Designing a nanobody against SecB

The site on SecB, a bacterial protein-export chaperone, mixes charged side chains, amides and greasy patches along its strands, loops and a helix. A binder must cover the nonpolar surface while compensating polar groups for the water they lose. Which side chains can do that here?

The target sequence is: MEKAVFSFCNYYFTKAKIEFLEQPENDYRVNFIPKGEFCKEDSMFKLNLGVIVSSHKDDLETNIIEIECYAEFKFSEKKNLCDIPDFFFPNSIAIIFPYIRAFISTLSLQANRCPIILPTMNLTSLQEELKNNTIEK

The starting nanobody is: EVQLVESGGGLVQPGGSLRLSCTASGMGSGYNDMGWYRQAPGNQRELAATINRYGSAYYADSVKGRFTISRDKNTVYLQMNSLKPEDTAVYYCHLRIITPSFDFIDYWGQGTQVTVSS

Predicted complex (target, then binder):
Amino acid sequence: MEKAVFSFCNYYFTKAKIEFLEQPENDYRVNFIPKGEFCKEDSMFKLNLGVIVSSHKDDLETNIIEIECYAEFKFSEKKNLCDIPDFFFPNSIAIIFPYIRAFISTLSLQANRCPIILPTMNLTSLQEELKNNTIEK
Amino acid sequence: EVQLVESGGGLVQPGGSLRLSCTASGMGSGYNDMGWYRQAPGNQRELAATINRYGSAYYADSVKGRFTISRDKNTVYLQMNSLKPEDTAVYYCHLRIITPSFDFIDYWGQGTQVTVSS
Repeated sequence: MEKAVFSFCNYYFTKAKIEFLEQPENDYRVNFIPKGEFCKEDSMFKLNLGVIVSSHKDDLETNIIEIECYAEFKFSEKKNLCDIPDFFFPNSIAIIFPYIRAFISTLSLQANRCPIILPTMNLTSLQEELKNNTIEK
Repeated sequence: EVQLVESGGGLVQPGGSLRLSCTASGMGSGYNDMGWYRQAPGNQRELAATINRYGSAYYADSVKGRFTISRDKNTVYLQMNSLKPEDTAVYYCHLRIITPSFDFIDYWGQGTQVTVSS
């Protein structure tokens, strides 16, 4: 069997903040803040994905959920940052996204609110932002 | 340096249409929201519409159904239909950058006048 180019090793959350509005809102927006760190010595990539869920009341935007998630990936061959294949960036995000979706729905449910379920989203611009915000250590 | 260049304002009769555009330049690679605020004489600046880079939009109640915001990369458009005299205002392009620490940095255009009168 051929070895995968990279493997998903671990994930964890380091921030979970909820501040729901007193009156429930039906509409919300989701924003993402991706960062990456690549350690070429051990061929490990650490993805940091911030997630902000916001709602509007009286035209005022308020963050109702703030999440910070880390995910760790290992490449099977030694690489420099510039050698990371372009498909890694969208695939790494797609791997972690279901865990983030589940986490957010759980937080809203535990607050006895209607579950907030992140929709399927076009993440094309997110992959470019991750690539641009990745540093080598 | 961040720059916002607006265009598309003008004078129009009630019921008419205008399309505003705004192009942002000088930004880093950070995430951003873009949108339009408006300010009538003697009033506070108020939100008209915002859109993020994933296409999720929000509209103030006063413009819902009449205004449509859209975005192509770093250019945001506001299609304003069924214009009313109460839509008369200076329309400001707005850019919000969200930092990795969940802080916001806001940038404003110089504004473009929209006047709706017969």

Every structure and every effect on binding described here is computed, not measured. Numbering is sequential along each chain and follows no antibody scheme. Target residues are marked as SecB's; all others belong to the nanobody, whose binding loops are CDR1, CDR2 and CDR3. Each round mutates the parent, the best design so far, and is judged against it.

1. Q: Phe104 in CDR3 rests against SecB Asn63. What does Phe104→Glu do?

A: Predicted binding is reduced, and the parent stays. The variant has no reliable modelled pose, so the cause is uncertain, but a carboxylate may be a poor substitute for a broad ring.

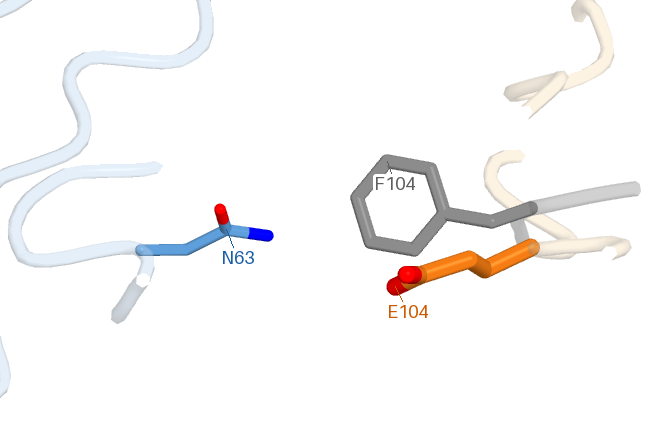
Phe104→Glu beside SecB Asn63, with the old side chain gray, the new one orange and target residues blue. The close-ups each come from a single predicted structure, whose polar contacts are dashed; the text goes by what most predictions agree on, which may be fewer bonds.

2. Q: Phe102 in CDR3 lies against SecB Ile33, Ile52 and Glu66. How does Phe102→Met fare?

A: Predicted affinity decreases, so Phe102 remains. The complex cannot be placed with confidence. Flexible methionine perhaps covers the isoleucines less well than a rigid ring.

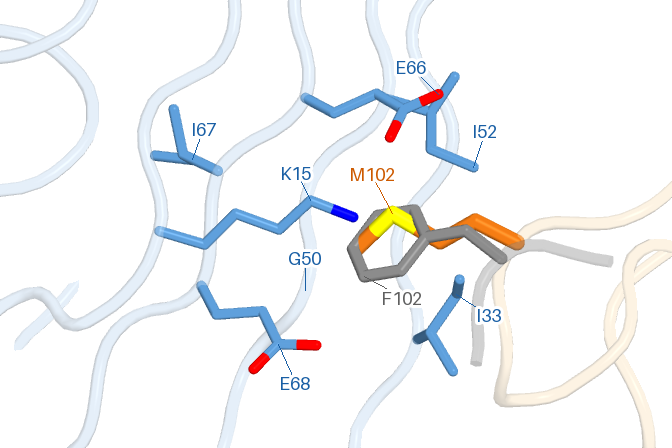
Phe102→Met with SecB Ile33, Ile52 and Glu66.

3. Q: Ser29 in CDR1 hydrogen-bonds to SecB Asn133, while Tyr58 in CDR2 contacts SecB His56 and Asp59, hydrogen-bonding to the latter. What follows from Ser29→Phe with Tyr58→Asn?

A: Predicted binding is greatly reduced, and both are dropped. No dependable pose emerges. Two bonding hydroxyls disappear together, so neither mutation can take the blame alone.

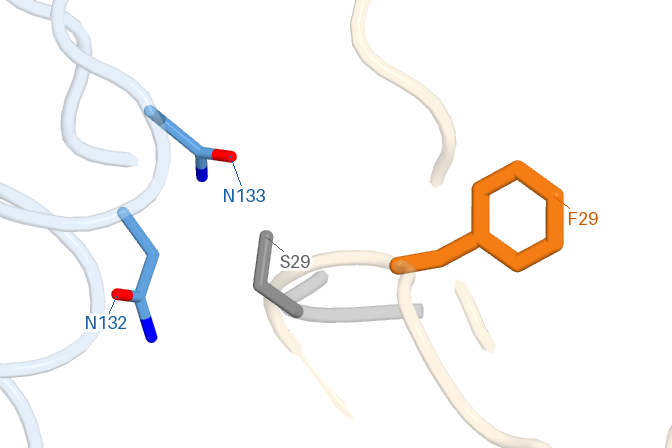
Ser29→Phe, overlaid on the parent's pose, near SecB Asn132 and Asn133.

4. Q: What if Tyr58→His alone changes the ring that meets SecB His56 and Asp59?

A: The variant is inferior by the score and is set aside. Its placement is uncertain, but the smaller ring may not reach the aspartate as tyrosine's hydroxyl does.

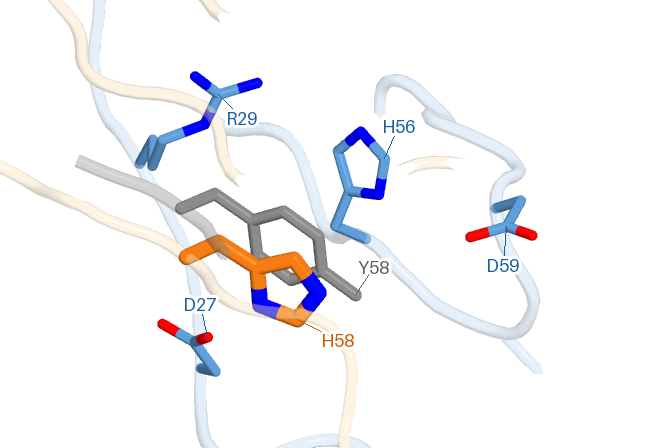
Tyr58→His with SecB Asp27, Arg29, His56 and Asp59.

5. Q: Ile51 in CDR2 only grazes SecB Arg29, as Thr99 in CDR3 does SecB Ile33. What comes of Ile51→Glu with Thr99→Phe?

A: Predicted affinity decreases sharply, and the parent stands. There is no trustworthy pose, and such faint contacts do not explain the loss. Either mutation might disturb the nanobody's own structure.

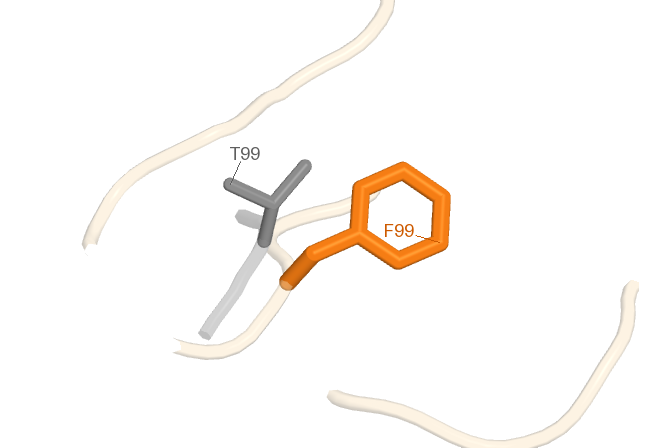
Thr99→Phe, overlaid on the parent's pose, with no target residue near enough to draw.

6. Q: Ser29 offers a hydrogen bond to SecB Asn133. How does Ser29→Asn compare?

A: Predicted binding is essentially unchanged, so serine stays. The asparagine merely brushes SecB Asn132 and Asn133, while nanobody Asp33 gains a hydrogen bond to SecB Asn31. The serine's bond seems dispensable, or its loss is offset.

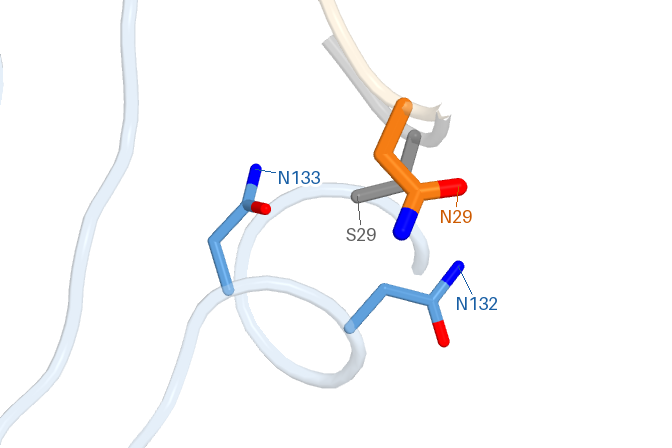
Ser29→Asn beside SecB Asn132 and Asn133.

7. Q: Asp33 in CDR1 forms a salt bridge with SecB Arg29 but sits near the like charge of SecB Glu61. What is the effect of Asp33→Ile?

A: Predicted binding is much reduced, and aspartate is retained. No convincing pose is found. The salt bridge probably matters more than any repulsion relieved.

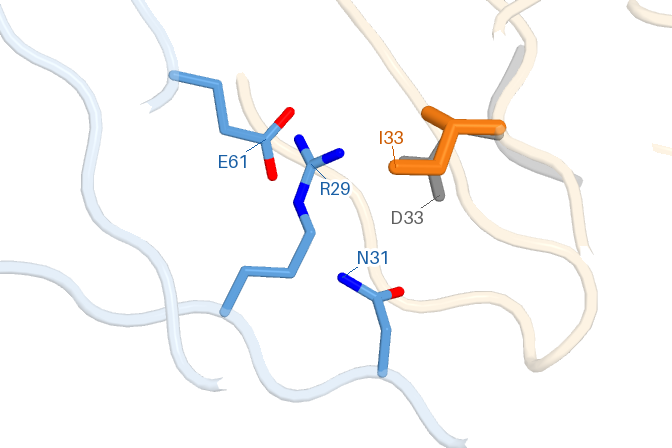
Asp33→Ile with SecB Arg29, Asn31 and Glu61.

8. Q: Tyr31 in CDR1 leans on SecB Glu129. What happens with Tyr31→Gly?

A: Predicted affinity increases greatly, and this becomes the parent. Glycine makes no consistent target contact, but Asp33 gains a hydrogen bond to SecB Asn31. That bond also appears in round 6 without benefit, so it is unlikely to be the whole story. Removing bulk, or freeing the backbone, may let the loop settle better.

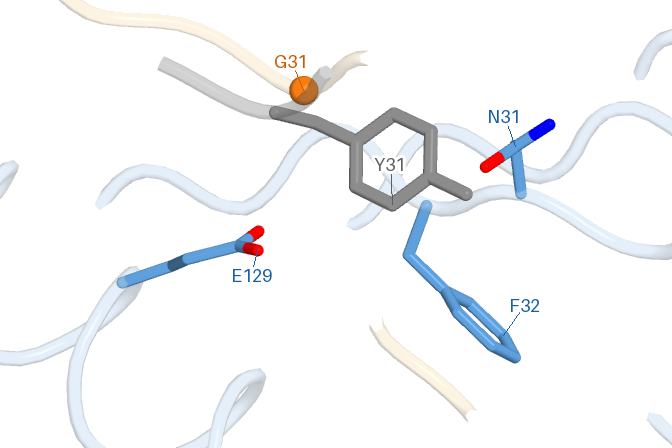
Tyr31→Gly with SecB Asn31, Phe32 and Glu129.

9. Q: Ser56 in CDR2 touches SecB Arg29. Where does Ser56→Gln lead?

A: Predicted binding is improved, and the mutation is carried forward. Glutamine keeps that contact, reaches SecB Met121 and hydrogen-bonds to the backbone of SecB Val30. Its reach apparently outweighs two lost hydrogen bonds, from Thr50 to SecB Arg29 and from Asn52 to SecB Asn31.

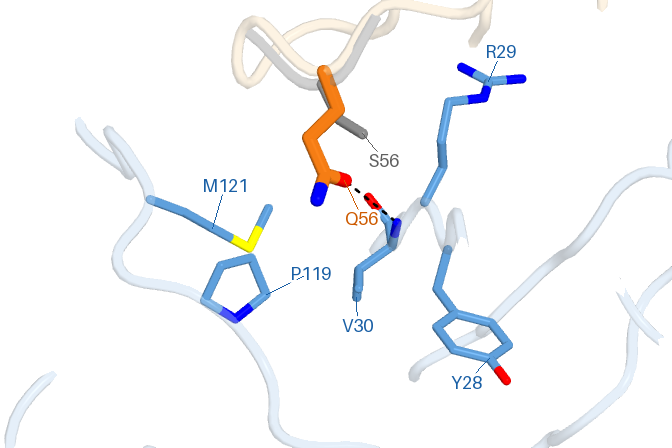
Ser56→Gln with SecB Arg29, Val30 and Met121.

10. Q: Tyr58 still meets SecB His56 and bonds to SecB Asp59. What about Tyr58→Trp?

A: Predicted affinity holds about level, and tyrosine stays. Tryptophan hydrogen-bonds to SecB Asp27 and spreads over it and SecB Tyr28, Arg29, Ser55, His56 and Glu61. Both this position and framework Leu47 lose contact with SecB Asp59, so the wider footprint looks like an even trade.

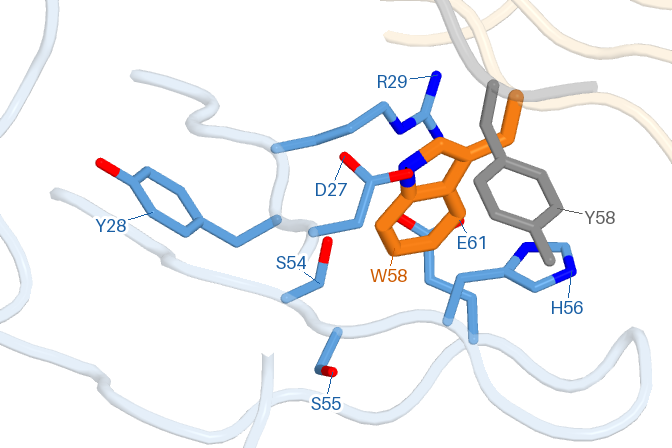
Tyr58→Trp with SecB Asp27, Tyr28, Arg29 and His56.

11. Q: Phe104 lies on SecB Asn63. What does Phe104→Val bring?

A: Predicted binding is reduced, so the parent is kept. Valine finds no lasting contact, probably because it is too short. Also lost are the Leu47 contact with SecB Asp59 and a backbone hydrogen bond that the parent makes between Gly31 and SecB Phe32.

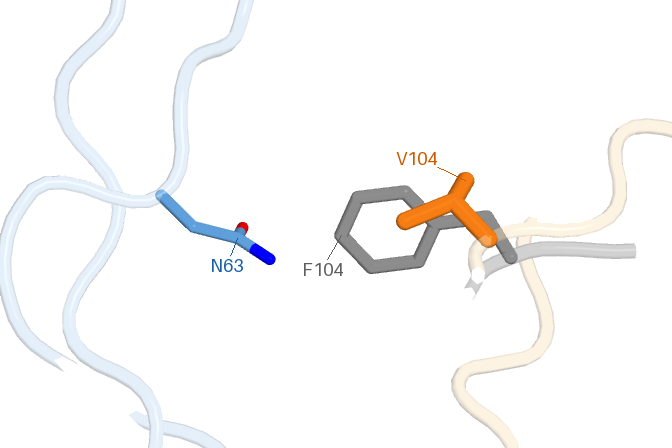
Phe104→Val beside SecB Asn63.

12. Q: Tyr58 sets its ring against SecB His56 and bonds to SecB Asp59. How does Tyr58→Phe turn out?

A: It is inferior by the score and is not adopted. The ring contacts SecB Asp27, Arg29 and His56 but makes no hydrogen bond. New contacts from Asp33 and Thr50 to SecB Arg29, and from Leu47 to SecB His56, do not compensate. This position seems to prefer a large ring that can also donate a hydrogen bond to an aspartate.

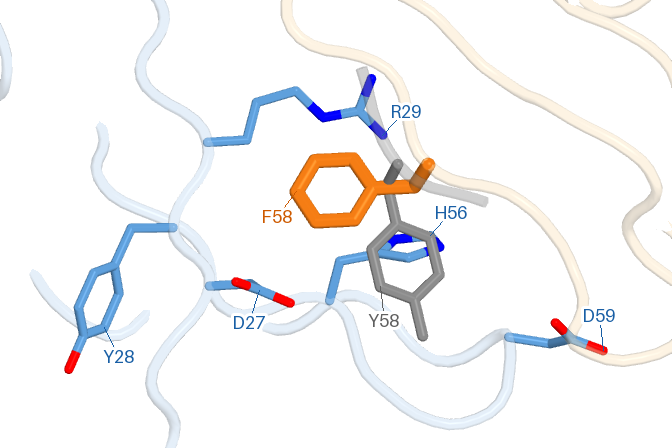
Tyr58→Phe with SecB Asp27, Arg29, His56 and Asp59.

13. Q: Asn32 in CDR1 scarcely reaches SecB Asn31, and Phe104 contacts SecB Asn63. What results from Asn32→Gln with Phe104→Tyr?

A: Predicted affinity increases, and both enter the parent. Gln32 settles against SecB Asn31, and Tyr104 hydrogen-bonds to SecB Asn63. Asn52 regains its bond to SecB Asn31, and Pro100 meets SecB Ile33. The Gly31 backbone bond goes, as do the contacts of Leu47 with SecB Asp59 and Tyr54 with SecB Asn31. Added reach and a new hydroxyl may both help, but their shares cannot be separated.

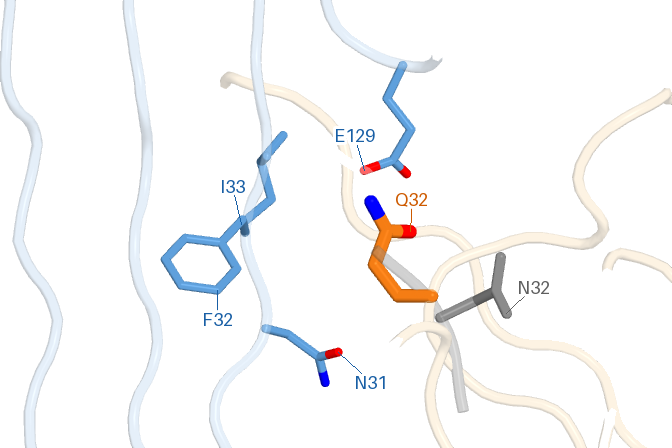
Asn32→Gln with SecB Asn31, Phe32, Ile33 and Glu129.

14. Q: Thr50 in CDR2 now only skims SecB Arg29 and His56. What does Thr50→Val do?

A: Predicted binding is about the same, leaving threonine in place. Valine presses against SecB Arg29, while Gln56 loses its backbone hydrogen bond to that residue. The two effects may cancel.

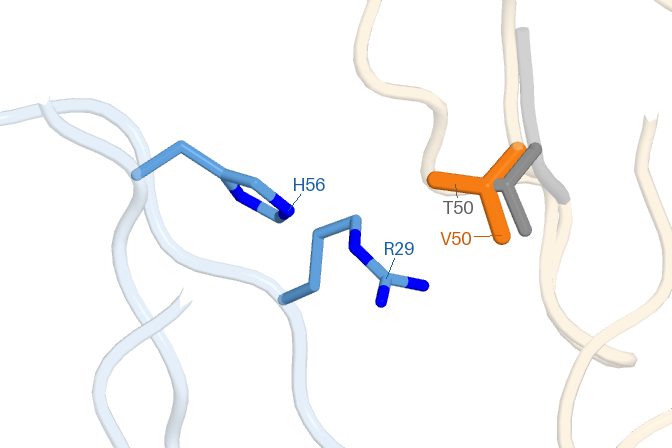
Thr50→Val beside SecB Arg29 and His56.

15. Q: Tyr104 hydrogen-bonds to SecB Asn63. How does Tyr104→Arg fare?

A: Predicted affinity hardly moves, and the parent remains. Arginine keeps that bond and adds one to the backbone of SecB Glu61, while Phe102 gains contact with SecB Ile33. A long donor can apparently replace the ring, though the extra contacts bring no clear gain.

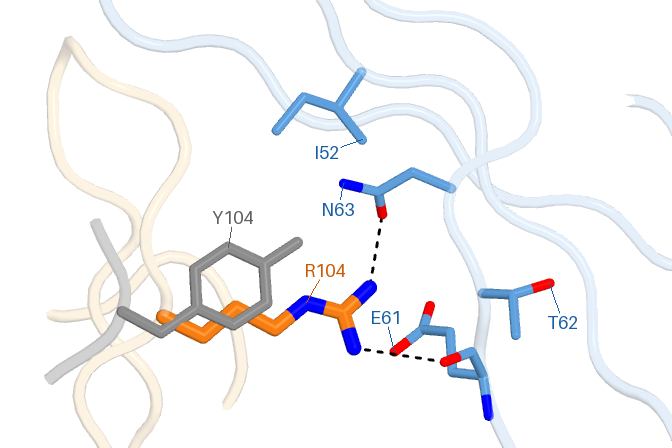
Tyr104→Arg with SecB Ile52, Glu61, Thr62 and Asn63.

The best design overall comes from round 13 and carries Tyr31→Gly, Asn32→Gln, Ser56→Gln and Phe104→Tyr. It is far superior to the start by the score, and its interface is modelled with confidence.

Its sequence is: EVQLVESGGGLVQPGGSLRLSCTASGMGSGGQDMGWYRQAPGNQRELAATINRYGQAYYADSVKGRFTISRDKNTVYLQMNSLKPEDTAVYYCHLRIITPSFDYIDYWGQGTQVTVSS

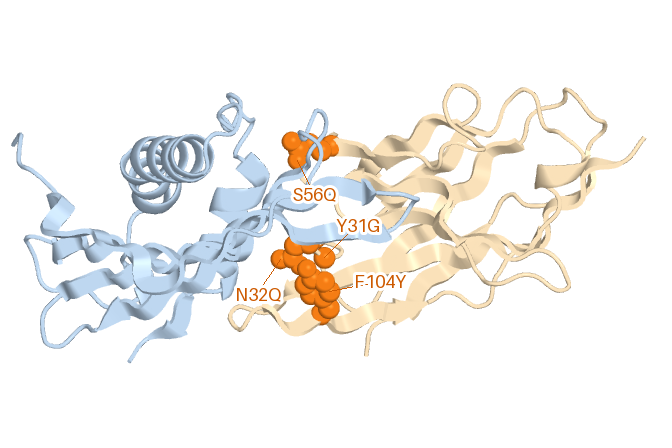
The final complex, with SecB pale blue, the nanobody pale orange and the side chains that differ from the start as orange spheres.

What, then, does SecB want from a binder? The predictions favor a polar centre around SecB Arg29, Val30 and Asn31: an acid at nanobody position 33 for the salt bridge, and a long amide at 56 to reach the target backbone. They also favor glycine over tyrosine at 31, a large hydrogen-bonding aromatic at 58, and phenylalanine at 102 against SecB Ile52. At 104 they favor a long donor to SecB Asn63, either tyrosine or arginine, though both are tested only alongside Gln32.

Other modelled contacts go untested by mutation. Asn52 bonds to SecB Val30 and Asn31, Arg53 pairs with SecB Glu129, Tyr54 covers SecB Phe32 and Met121, and nanobody Ile98 and Pro100 rest on SecB Ile33.

The predictions argue against trading the acid at 33 for a hydrophobe, shrinking the ring or removing its donor at 58, using methionine at 102, and placing a short or acidic residue at 104. Extra contacts alone do not reliably increase predicted affinity.